Biochemist: An arginine on one of the target's helices sits amid a cluster of nanobody side chains. The target is a stress-response A/B barrel domain-containing protein from Actinomycetes.

Its sequence: MTIRHIVLFKLKSGIEPDDPRVLSAMAMSRSHGKHIDEIQEWWAGPDVSRRDISYDFAVEGVFADMDAVARYAVHAHHQQGVALWRELATWVVVDLDERFAAQETD

The starting nanobody: QVQLQESGGGLVQPGGSLRLSCAASGSIFSIKDMGWYRQAPGKQREPVAISLSGGVLFYAEPVKGRFTISRDNAQNKVYLQMNSLKPEDTAVYYCWLLFRGSSKGSWGQGTQVTVSS

In silico complex, binder last:
Amino acid sequence: MTIRHIVLFKLKSGIEPDDPRVLSAMAMSRSHGKHIDEIQEWWAGPDVSRRDISYDFAVEGVFADMDAVARYAVHAHHQQGVALWRELATWVVVDLDERFAAQETD
Amino acid sequence: QVQLQESGGGLVQPGGSLRLSCAASGSIFSIKDMGWYRQAPGKQREPVAISLSGGVLFYAEPVKGRFTISRDNAQNKVYLQMNSLKPEDTAVYYCWLLFRGSSKGSWGQGTQVTVSS
């Protein structure tokens, strides 16, 4: 079951989007796609809407299955990203069956 | 009140080395987090190297293996050793420090590094 993995990051109180640590964390997260073989497709970027309900940064990846997501989660390159984000943001995750990505339904 | 001053920039040939220093005045608190950032003409400021408390390090891909961030906690100084310099490393380099007890970090004034034959 192909998985679309989506993560939304919200900066903690007092952390600004231009904080140098945030810039480094975003750069690290953006680079996961070329360093982690389990990732089939990768997108990462900052929020541009700046609405009250908006998060600040997002990543989106496609994986072959949940076992691939699990290997990505413990991958050293991903864990460096987690370490950079740990004091800067909180985040929420959803893992979707790829068939829900606006594909033709049965 | 905290003032940061970079030094050690200048003109160097490709393949050369420079060591940047960042000295803080106006604060006696220890450094929590630190980093080096650079800005080339017409480009946005980008991360080069960052060291967070707990030993967390980040190096940007173009500098990995060539640059090393370090600190002297007794003197409240931070360093960037730059080896195997390339023309694309030409930029103004800024240090950034966050001191314990502060909610906001401080930027240095920047030092020019020019790599040209």

What surrounds that arginine?

Structural biologist: Every structure and outcome here is computed, and none is measured. Numbering each chain sequentially, without an antibody scheme, it is Arg21. It forms a salt bridge with the binder's Asp33 and lies against its Ile50, Leu52 and Trp96. The binder's framework covers the neighbouring Pro20, while CDR2 reaches a second helix carrying Gln80, Ala83, Leu84 and Glu87.

Biochemist: What happens to binding with Trp96Tyr in the nanobody?

Structural biologist: It likely drops sharply. Trp96, in CDR3, rests on the target's Pro20 and Arg21, whereas the tyrosine variant has no reliable pose. A single ring may cover that pair less well than the broad indole.

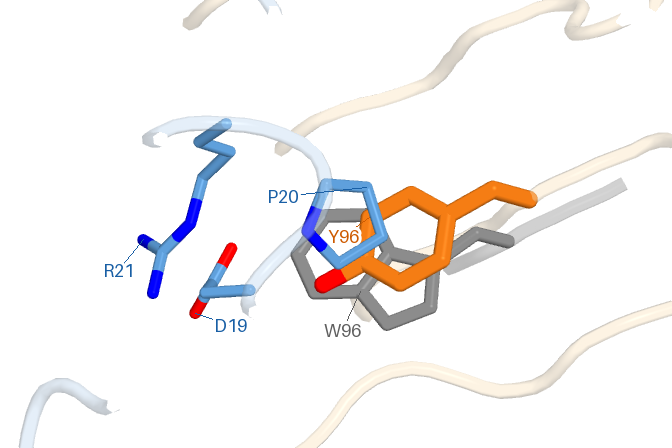
Trp96Tyr beside Asp19, Pro20 and Arg21, with the old side chain gray, the new one orange and target residues blue. Here and below, any dashes link polar atoms that lie close in one sampled model; a bond that most other predictions lack is treated as absent in the text.

Biochemist: Is Leu98Phe + Ser103Thr a stronger binder than the starting design?

Structural biologist: No, it is predicted to be weaker. Both lie in CDR3. Leu98 only grazes the target's Arg21 and phenylalanine settles against it, while position 103 makes no lasting contact either way. The added contact doesn't explain the decline, and neither mutation can be singled out.

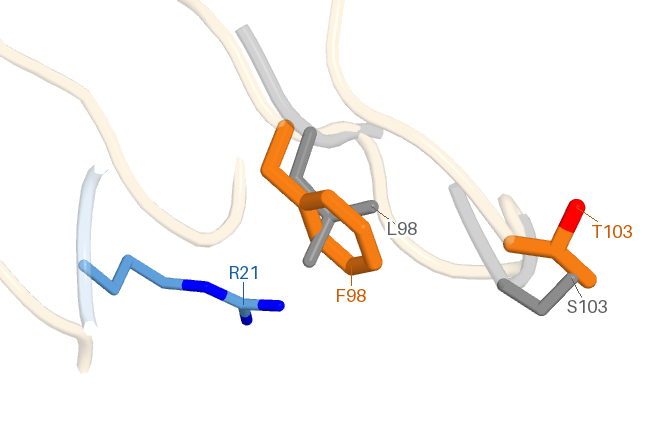
Leu98Phe + Ser103Thr, shown with the target's Arg21.

Biochemist: Does Ile50Leu + Arg100Tyr strengthen the hold on the target?

Structural biologist: Yes, modelled binding strengthens, making this the best design so far. In CDR2, Leu50 meets the target's Arg21 and Ser24 as isoleucine does, and framework Glu61 gains contact with the target's Ser31. Position 100, in CDR3, stays clear of the target. A subtly different fit or less positive charge might help, but the two mutations share the credit.

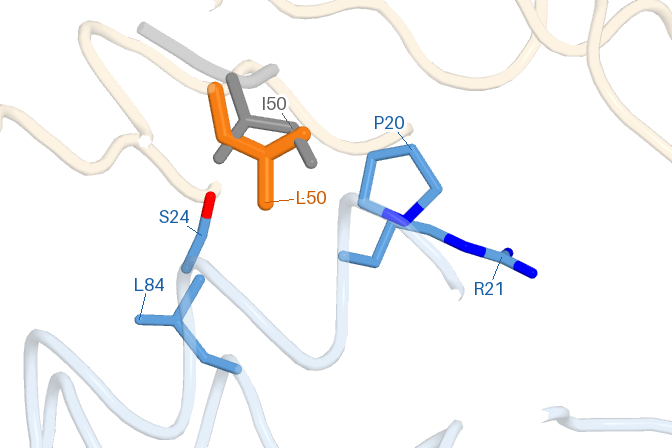
Ile50Leu with the target's Pro20, Arg21, Ser24 and Leu84.

Biochemist: On that new design, would Leu52Tyr + Trp96Asn tighten or loosen the grip?

Structural biologist: Loosen it greatly, by prediction. Leu52, in CDR2, spans the target's Arg21 and Leu84, and Trp96 covers Pro20 and Arg21. With both replaced, no credible complex emerges. Trading the indole for a small amide is a plausible cause, though the tyrosine may contribute.

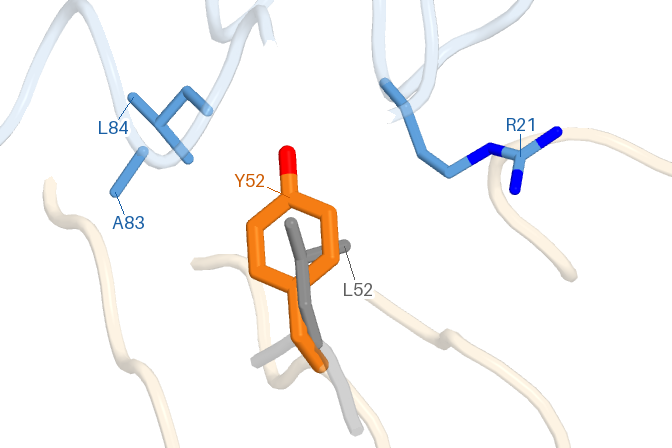
Leu52Tyr overlaid on the earlier design's pose, near the target's Arg21, Ala83 and Leu84.

Biochemist: What becomes of binding with Lys32Arg + Leu98Pro?

Structural biologist: It likely falls steeply, and the pose becomes uncertain. Lys32, in CDR1, pairs with the target's Glu87 but also sits near the positive Arg21, which Leu98 brushes. Arginine could aggravate that repulsion, or proline could distort CDR3.

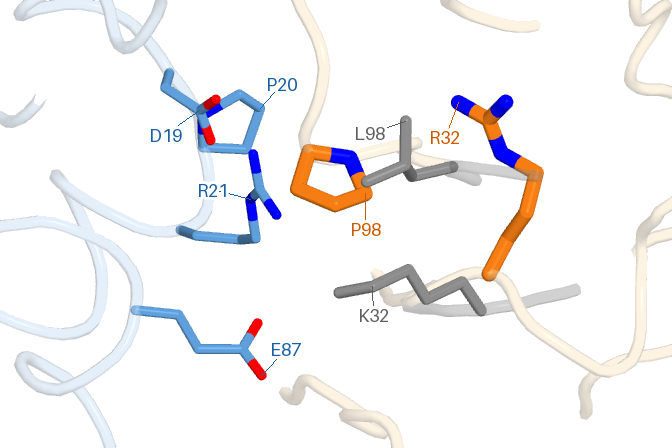
Lys32Arg + Leu98Pro overlaid on the earlier design's pose, with the target's Asp19, Pro20, Arg21 and Glu87.

Biochemist: Is the Leu52Phe variant stronger than the best design so far?

Structural biologist: No, it is expected to be much weaker. Leucine fits between the target's Arg21 and Leu84, but phenylalanine yields no dependable pose. Both are hydrophobic, so shape probably matters here.

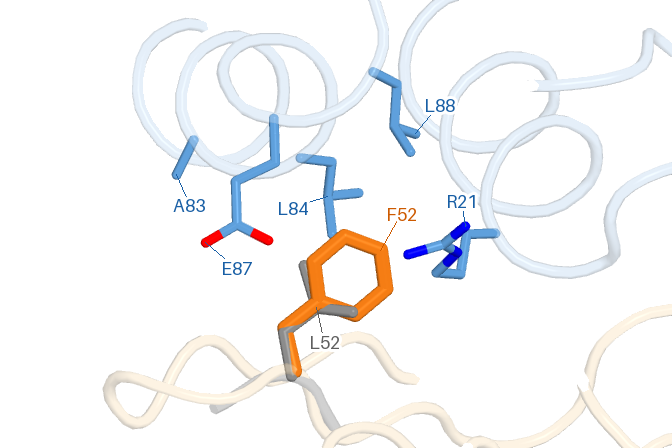
Leu52Phe among the target's Arg21, Ala83, Leu84, Glu87 and Leu88.

Biochemist: Does Val56Trp strengthen binding?

Structural biologist: No, predicted binding gets far weaker. Val56, in CDR2, lies on the target's Ala83 and Leu84, and with tryptophan the binder has no convincing placement. That small nonpolar patch seems to suit a compact side chain.

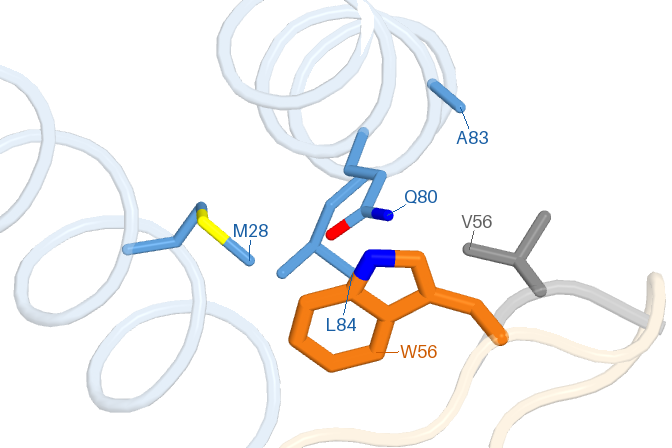
Val56Trp near the target's Met28, Gln80, Ala83 and Leu84.

Biochemist: Would Phe58Gln tighten or loosen the grip?

Structural biologist: Loosen it considerably, in the model. Phe58, in CDR2, touches the target's Ser24, Ala27, Met28 and Leu84, bridging the two helices. Glutamine leaves the pose unresolved, perhaps because its long, flexible side chain fits that spot poorly.

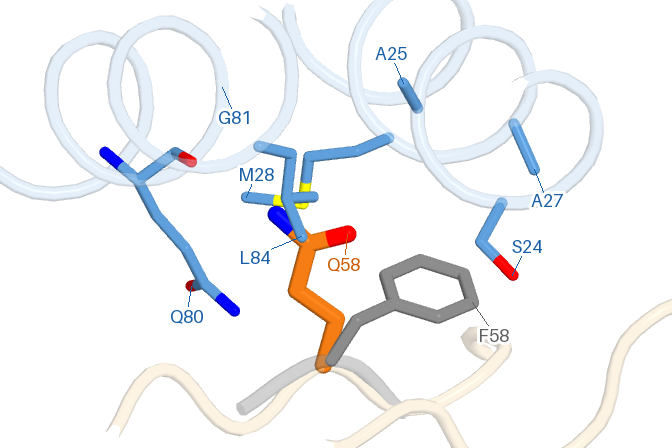
Phe58Gln overlaid on the earlier design's pose, with target residues including Ser24, Ala27, Met28 and Leu84.

Biochemist: What happens to binding in the Asp33Ser variant?

Structural biologist: It likely goes down a long way. Asp33, in CDR1, sits against the target's Arg21 and makes the salt bridge, while serine keeps no stable contact. Aspartate is also near the target's negative Glu87, but pairing with the arginine apparently outweighs that repulsion.

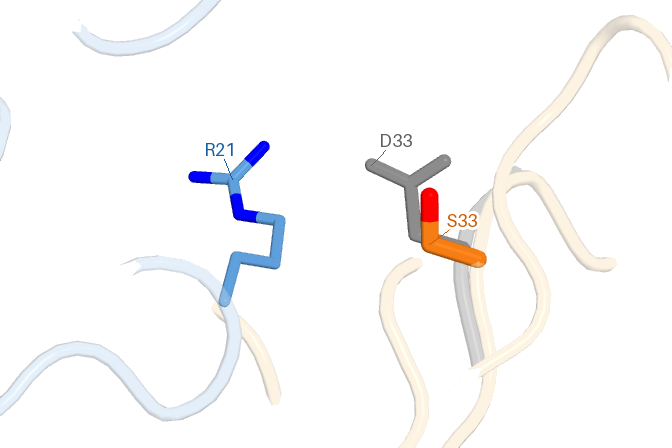
Asp33Ser beside the target's Arg21.

Biochemist: Is Leu57Pro a stronger binder than the best design so far?

Structural biologist: No, it is computed to be weaker. The backbone hydrogen bond from this CDR2 position to the target's Gln80 survives, but the neighbouring Val56 lifts off Ala83 and Leu84. Proline's rigid ring may reshape the loop.

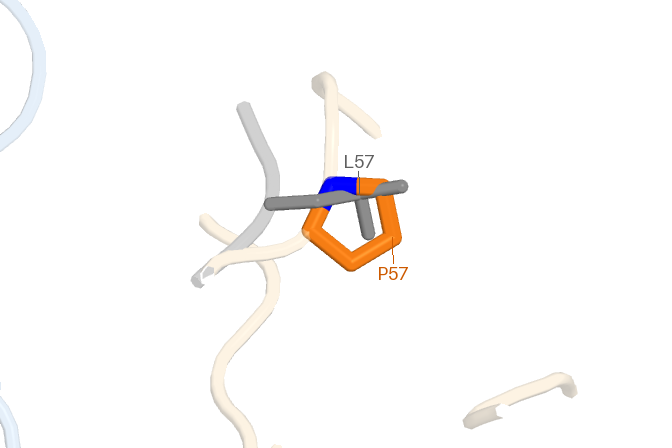
Leu57Pro, with no target residue near enough to be drawn.

Biochemist: Does Gly54Ser strengthen the hold?

Structural biologist: Yes, predicted binding strengthens, and this becomes the best design so far. Gly54, in CDR2, has no regular partner, whereas serine hydrogen-bonds to the target's Glu87. The binder's Leu52 shifts from Leu84 to Glu87, its Phe58 leaves Ala27, and its Glu61 leaves Ser31. The new bond seems worth those losses.

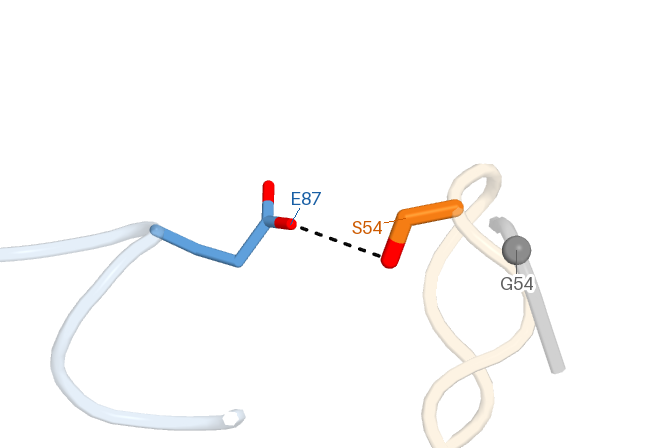
Gly54Ser beside the target's Glu87.

Biochemist: From there, would Ser54Ala tighten or loosen the grip?

Structural biologist: Loosen it, the prediction says. Alanine lacks the hydroxyl and only skims the target's Glu87. With glycine also doing less well, the hydrogen bond is the probable source of serine's advantage, so serine stays.

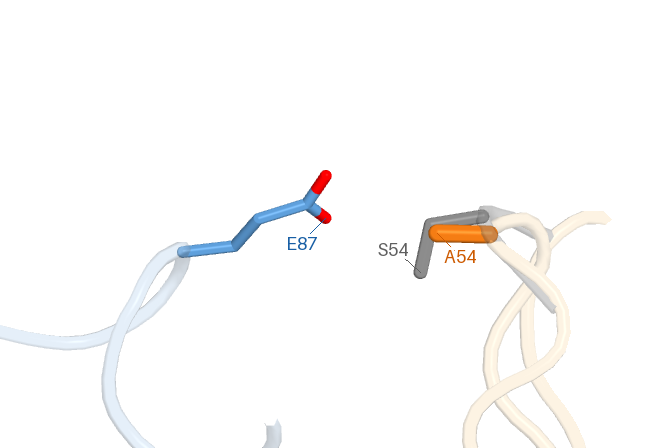
Ser54Ala beside the target's Glu87.

Biochemist: What does Phe58Asn do to binding?

Structural biologist: It likely goes up, giving a new best design so far. Phenylalanine touches the target's Ser24, Met28 and Leu84, while asparagine keeps only Leu84. Framework Pro47 gains the target's Ala27, but Leu50 loses Ser24 and Leu57 loses its bond to Gln80. Those contacts don't explain the improvement. A shorter side chain may let the binder reseat, although the contrast with glutamine could also reflect Ser54, which that candidate lacks.

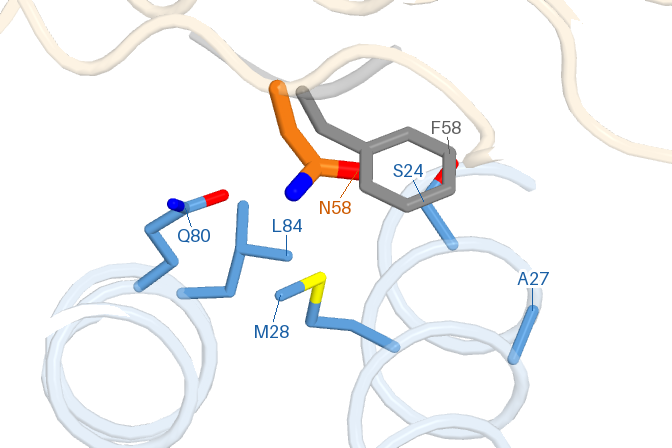
Phe58Asn with the target's Ser24, Ala27, Met28, Gln80 and Leu84.

Biochemist: With Asn58 carried forward, is Trp96Tyr stronger than the best design so far?

Structural biologist: No, modelled binding is weaker. In this background tyrosine does sit on the target's Pro20 and Arg21, as tryptophan does. It trails in both settings, which suggests that the larger ring system matters.

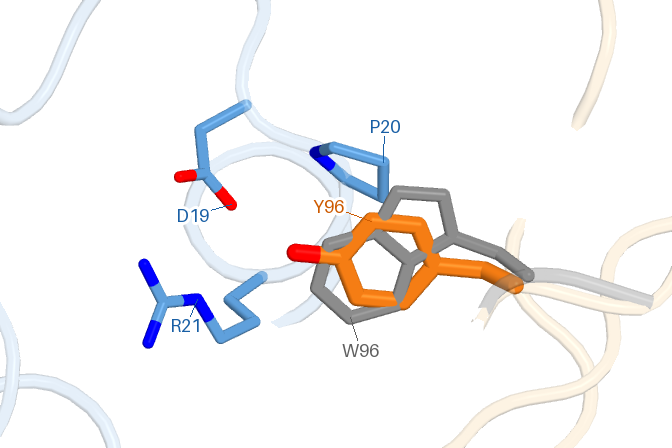
Trp96Tyr near the target's Asp19, Pro20 and Arg21.

Biochemist: Does Val56Ser strengthen binding?

Structural biologist: No, it is expected to weaken. Valine covers the target's Ala83 and Leu84, but serine hardly reaches Ala83, and the bond from the binder's Ser54 to Glu87 disappears. Valine may both fill the patch and steady the loop, with serine too small and polar and tryptophan too large.

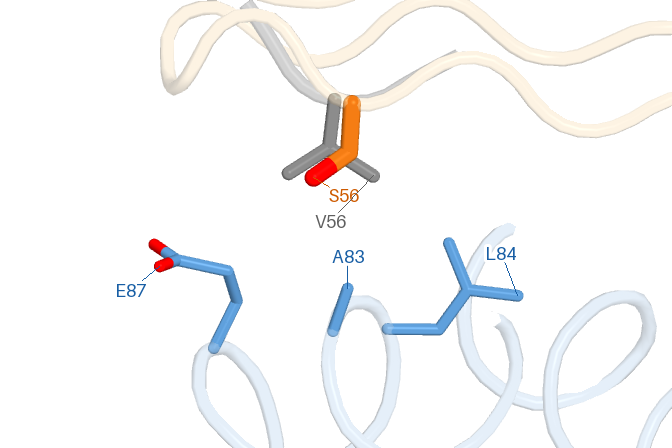
Val56Ser near the target's Ala83, Leu84 and Glu87.

Biochemist: Would Leu52Tyr + Leu98Ile tighten or loosen the grip?

Structural biologist: Likely loosen it. Tyr52 keeps leucine's contacts with the target's Arg21 and Glu87, and adds both packing and a hydrogen bond to the backbone at Leu84. Ile98 closes on Arg21, and Leu57 regains its bond to Gln80. However, the binder's Asp33 now lies near the like-charged Glu87, Pro47 leaves Ala27, and Glu61 loses a hydrogen bond to the target's His77. Local gains may come at the expense of the overall seating, through either mutation.

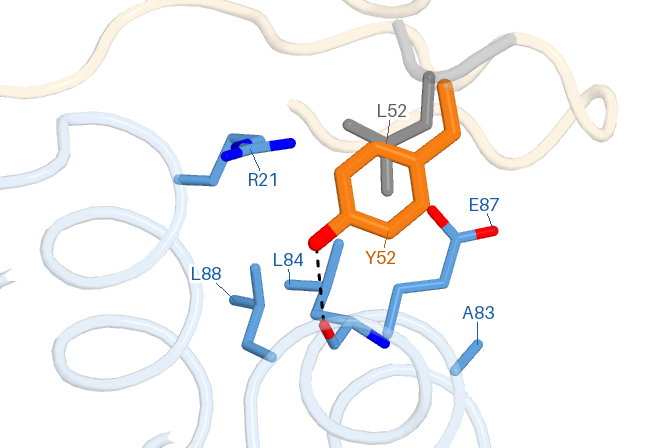
Leu52Tyr among the target's Arg21, Ala83, Leu84, Glu87 and Leu88.

Biochemist: What happens to binding with Asp33Thr + Leu98Ala?

Structural biologist: It likely plunges, with no trustworthy pose. Threonine cannot replace aspartate's salt bridge to the target's Arg21, and alanine shortens a side chain at that arginine's edge. The lost charge fits the Asp33Ser result, though it isn't isolated here.

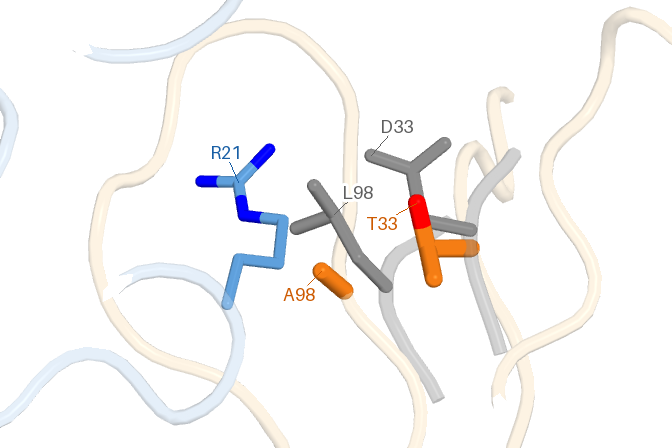
Asp33Thr + Leu98Ala overlaid on the earlier design's pose, with the target's Arg21.

Biochemist: Is Asp33Gly + Leu52Arg stronger than the best design so far?

Structural biologist: No, it is predicted to be far weaker, and no clear complex forms. Glycine removes the salt bridge to the target's Arg21, and arginine puts a positive charge where leucine lies against Arg21 and Glu87. Either could be costly.

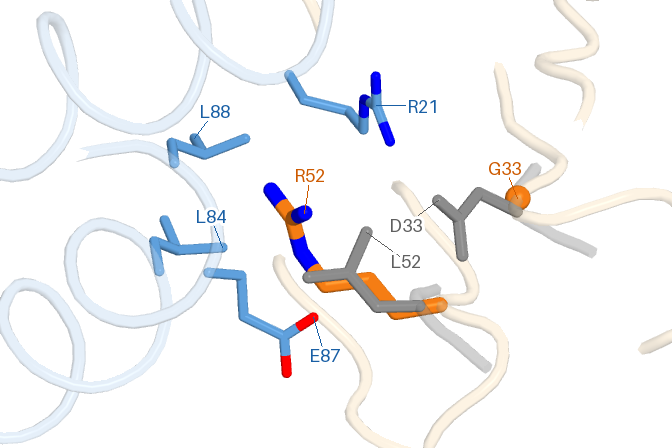
Asp33Gly + Leu52Arg overlaid on the earlier design's pose, with the target's Arg21, Leu84, Glu87 and Leu88.

Biochemist: Does Leu52Glu + Asn58Gly strengthen the hold?

Structural biologist: No, computed binding weakens greatly, and the placement is unreliable. Glutamate might pair with the target's Arg21, but it also replaces leucine right beside the negative Glu87. Glycine gives up asparagine's contact with Leu84 and may slacken CDR2. Their effects can't be separated.

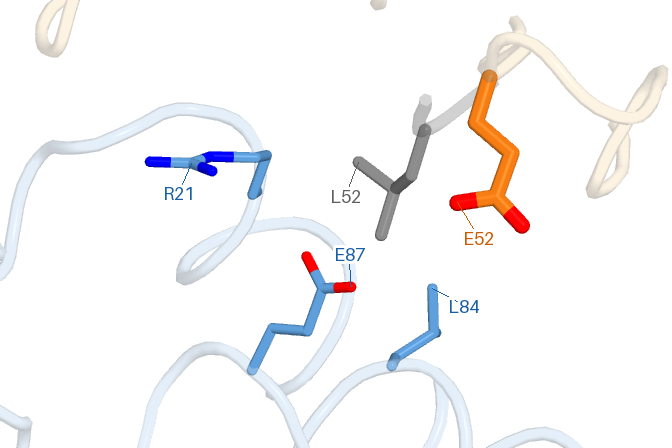
Leu52Glu near the target's Arg21, Leu84 and Glu87.

Biochemist: Which design is best overall?

Structural biologist: The one carrying Ile50Leu + Gly54Ser + Phe58Asn + Arg100Tyr. It is predicted to bind far better than the start, with a confidently modelled interface.

Its sequence: QVQLQESGGGLVQPGGSLRLSCAASGSIFSIKDMGWYRQAPGKQREPVALSLSSGVLNYAEPVKGRFTISRDNAQNKVYLQMNSLKPEDTAVYYCWLLFYGSSKGSWGQGTQVTVSS

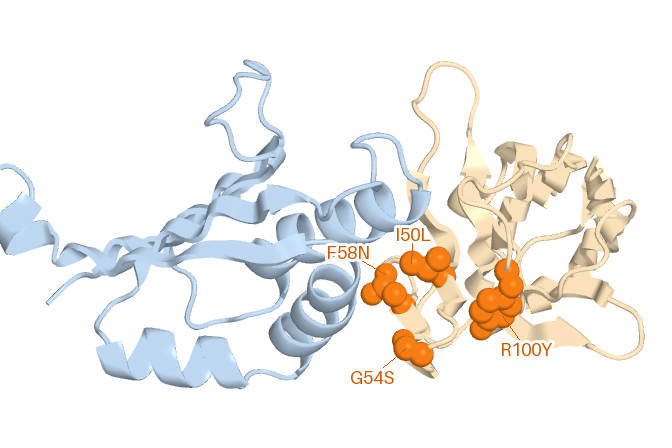
The whole final complex, with the target pale blue, the binder pale orange and side chains that differ from the start as orange spheres.

Biochemist: So what does this target want from a binder?

Structural biologist: Around its Pro20 and Arg21, the predictions favor a negative aspartate at binder position 33, a broad tryptophan at 96, and leucines at 50 and 52, though Leu50's benefit is inseparable from Tyr100's. On the second helix, they favor a serine hydroxyl at 54 for Glu87, a compact valine at 56 for Ala83 and Leu84, and a short asparagine at 58 against Leu84.

The binder's framework completes the modelled interface. Tyr37 and Trp107 cover Pro20, with Tyr37 also hydrogen-bonding to its backbone and to Ser24. Pro47 rests on Ser24 and Ala27, Glu61 meets His35 and His77, and Lys64 bonds to Gln80.

The predictions argue against removing the charge at 33, shrinking 96, putting a bulky or small polar residue at 56, or placing proline at 57 or glutamine at 58. Candidates with rings or charges at 52 all fare worse, mostly alongside other mutations. Added contacts alone are a poor guide: the favored design keeps Arg21 paired and covered while giving Glu87 a hydrogen-bond partner.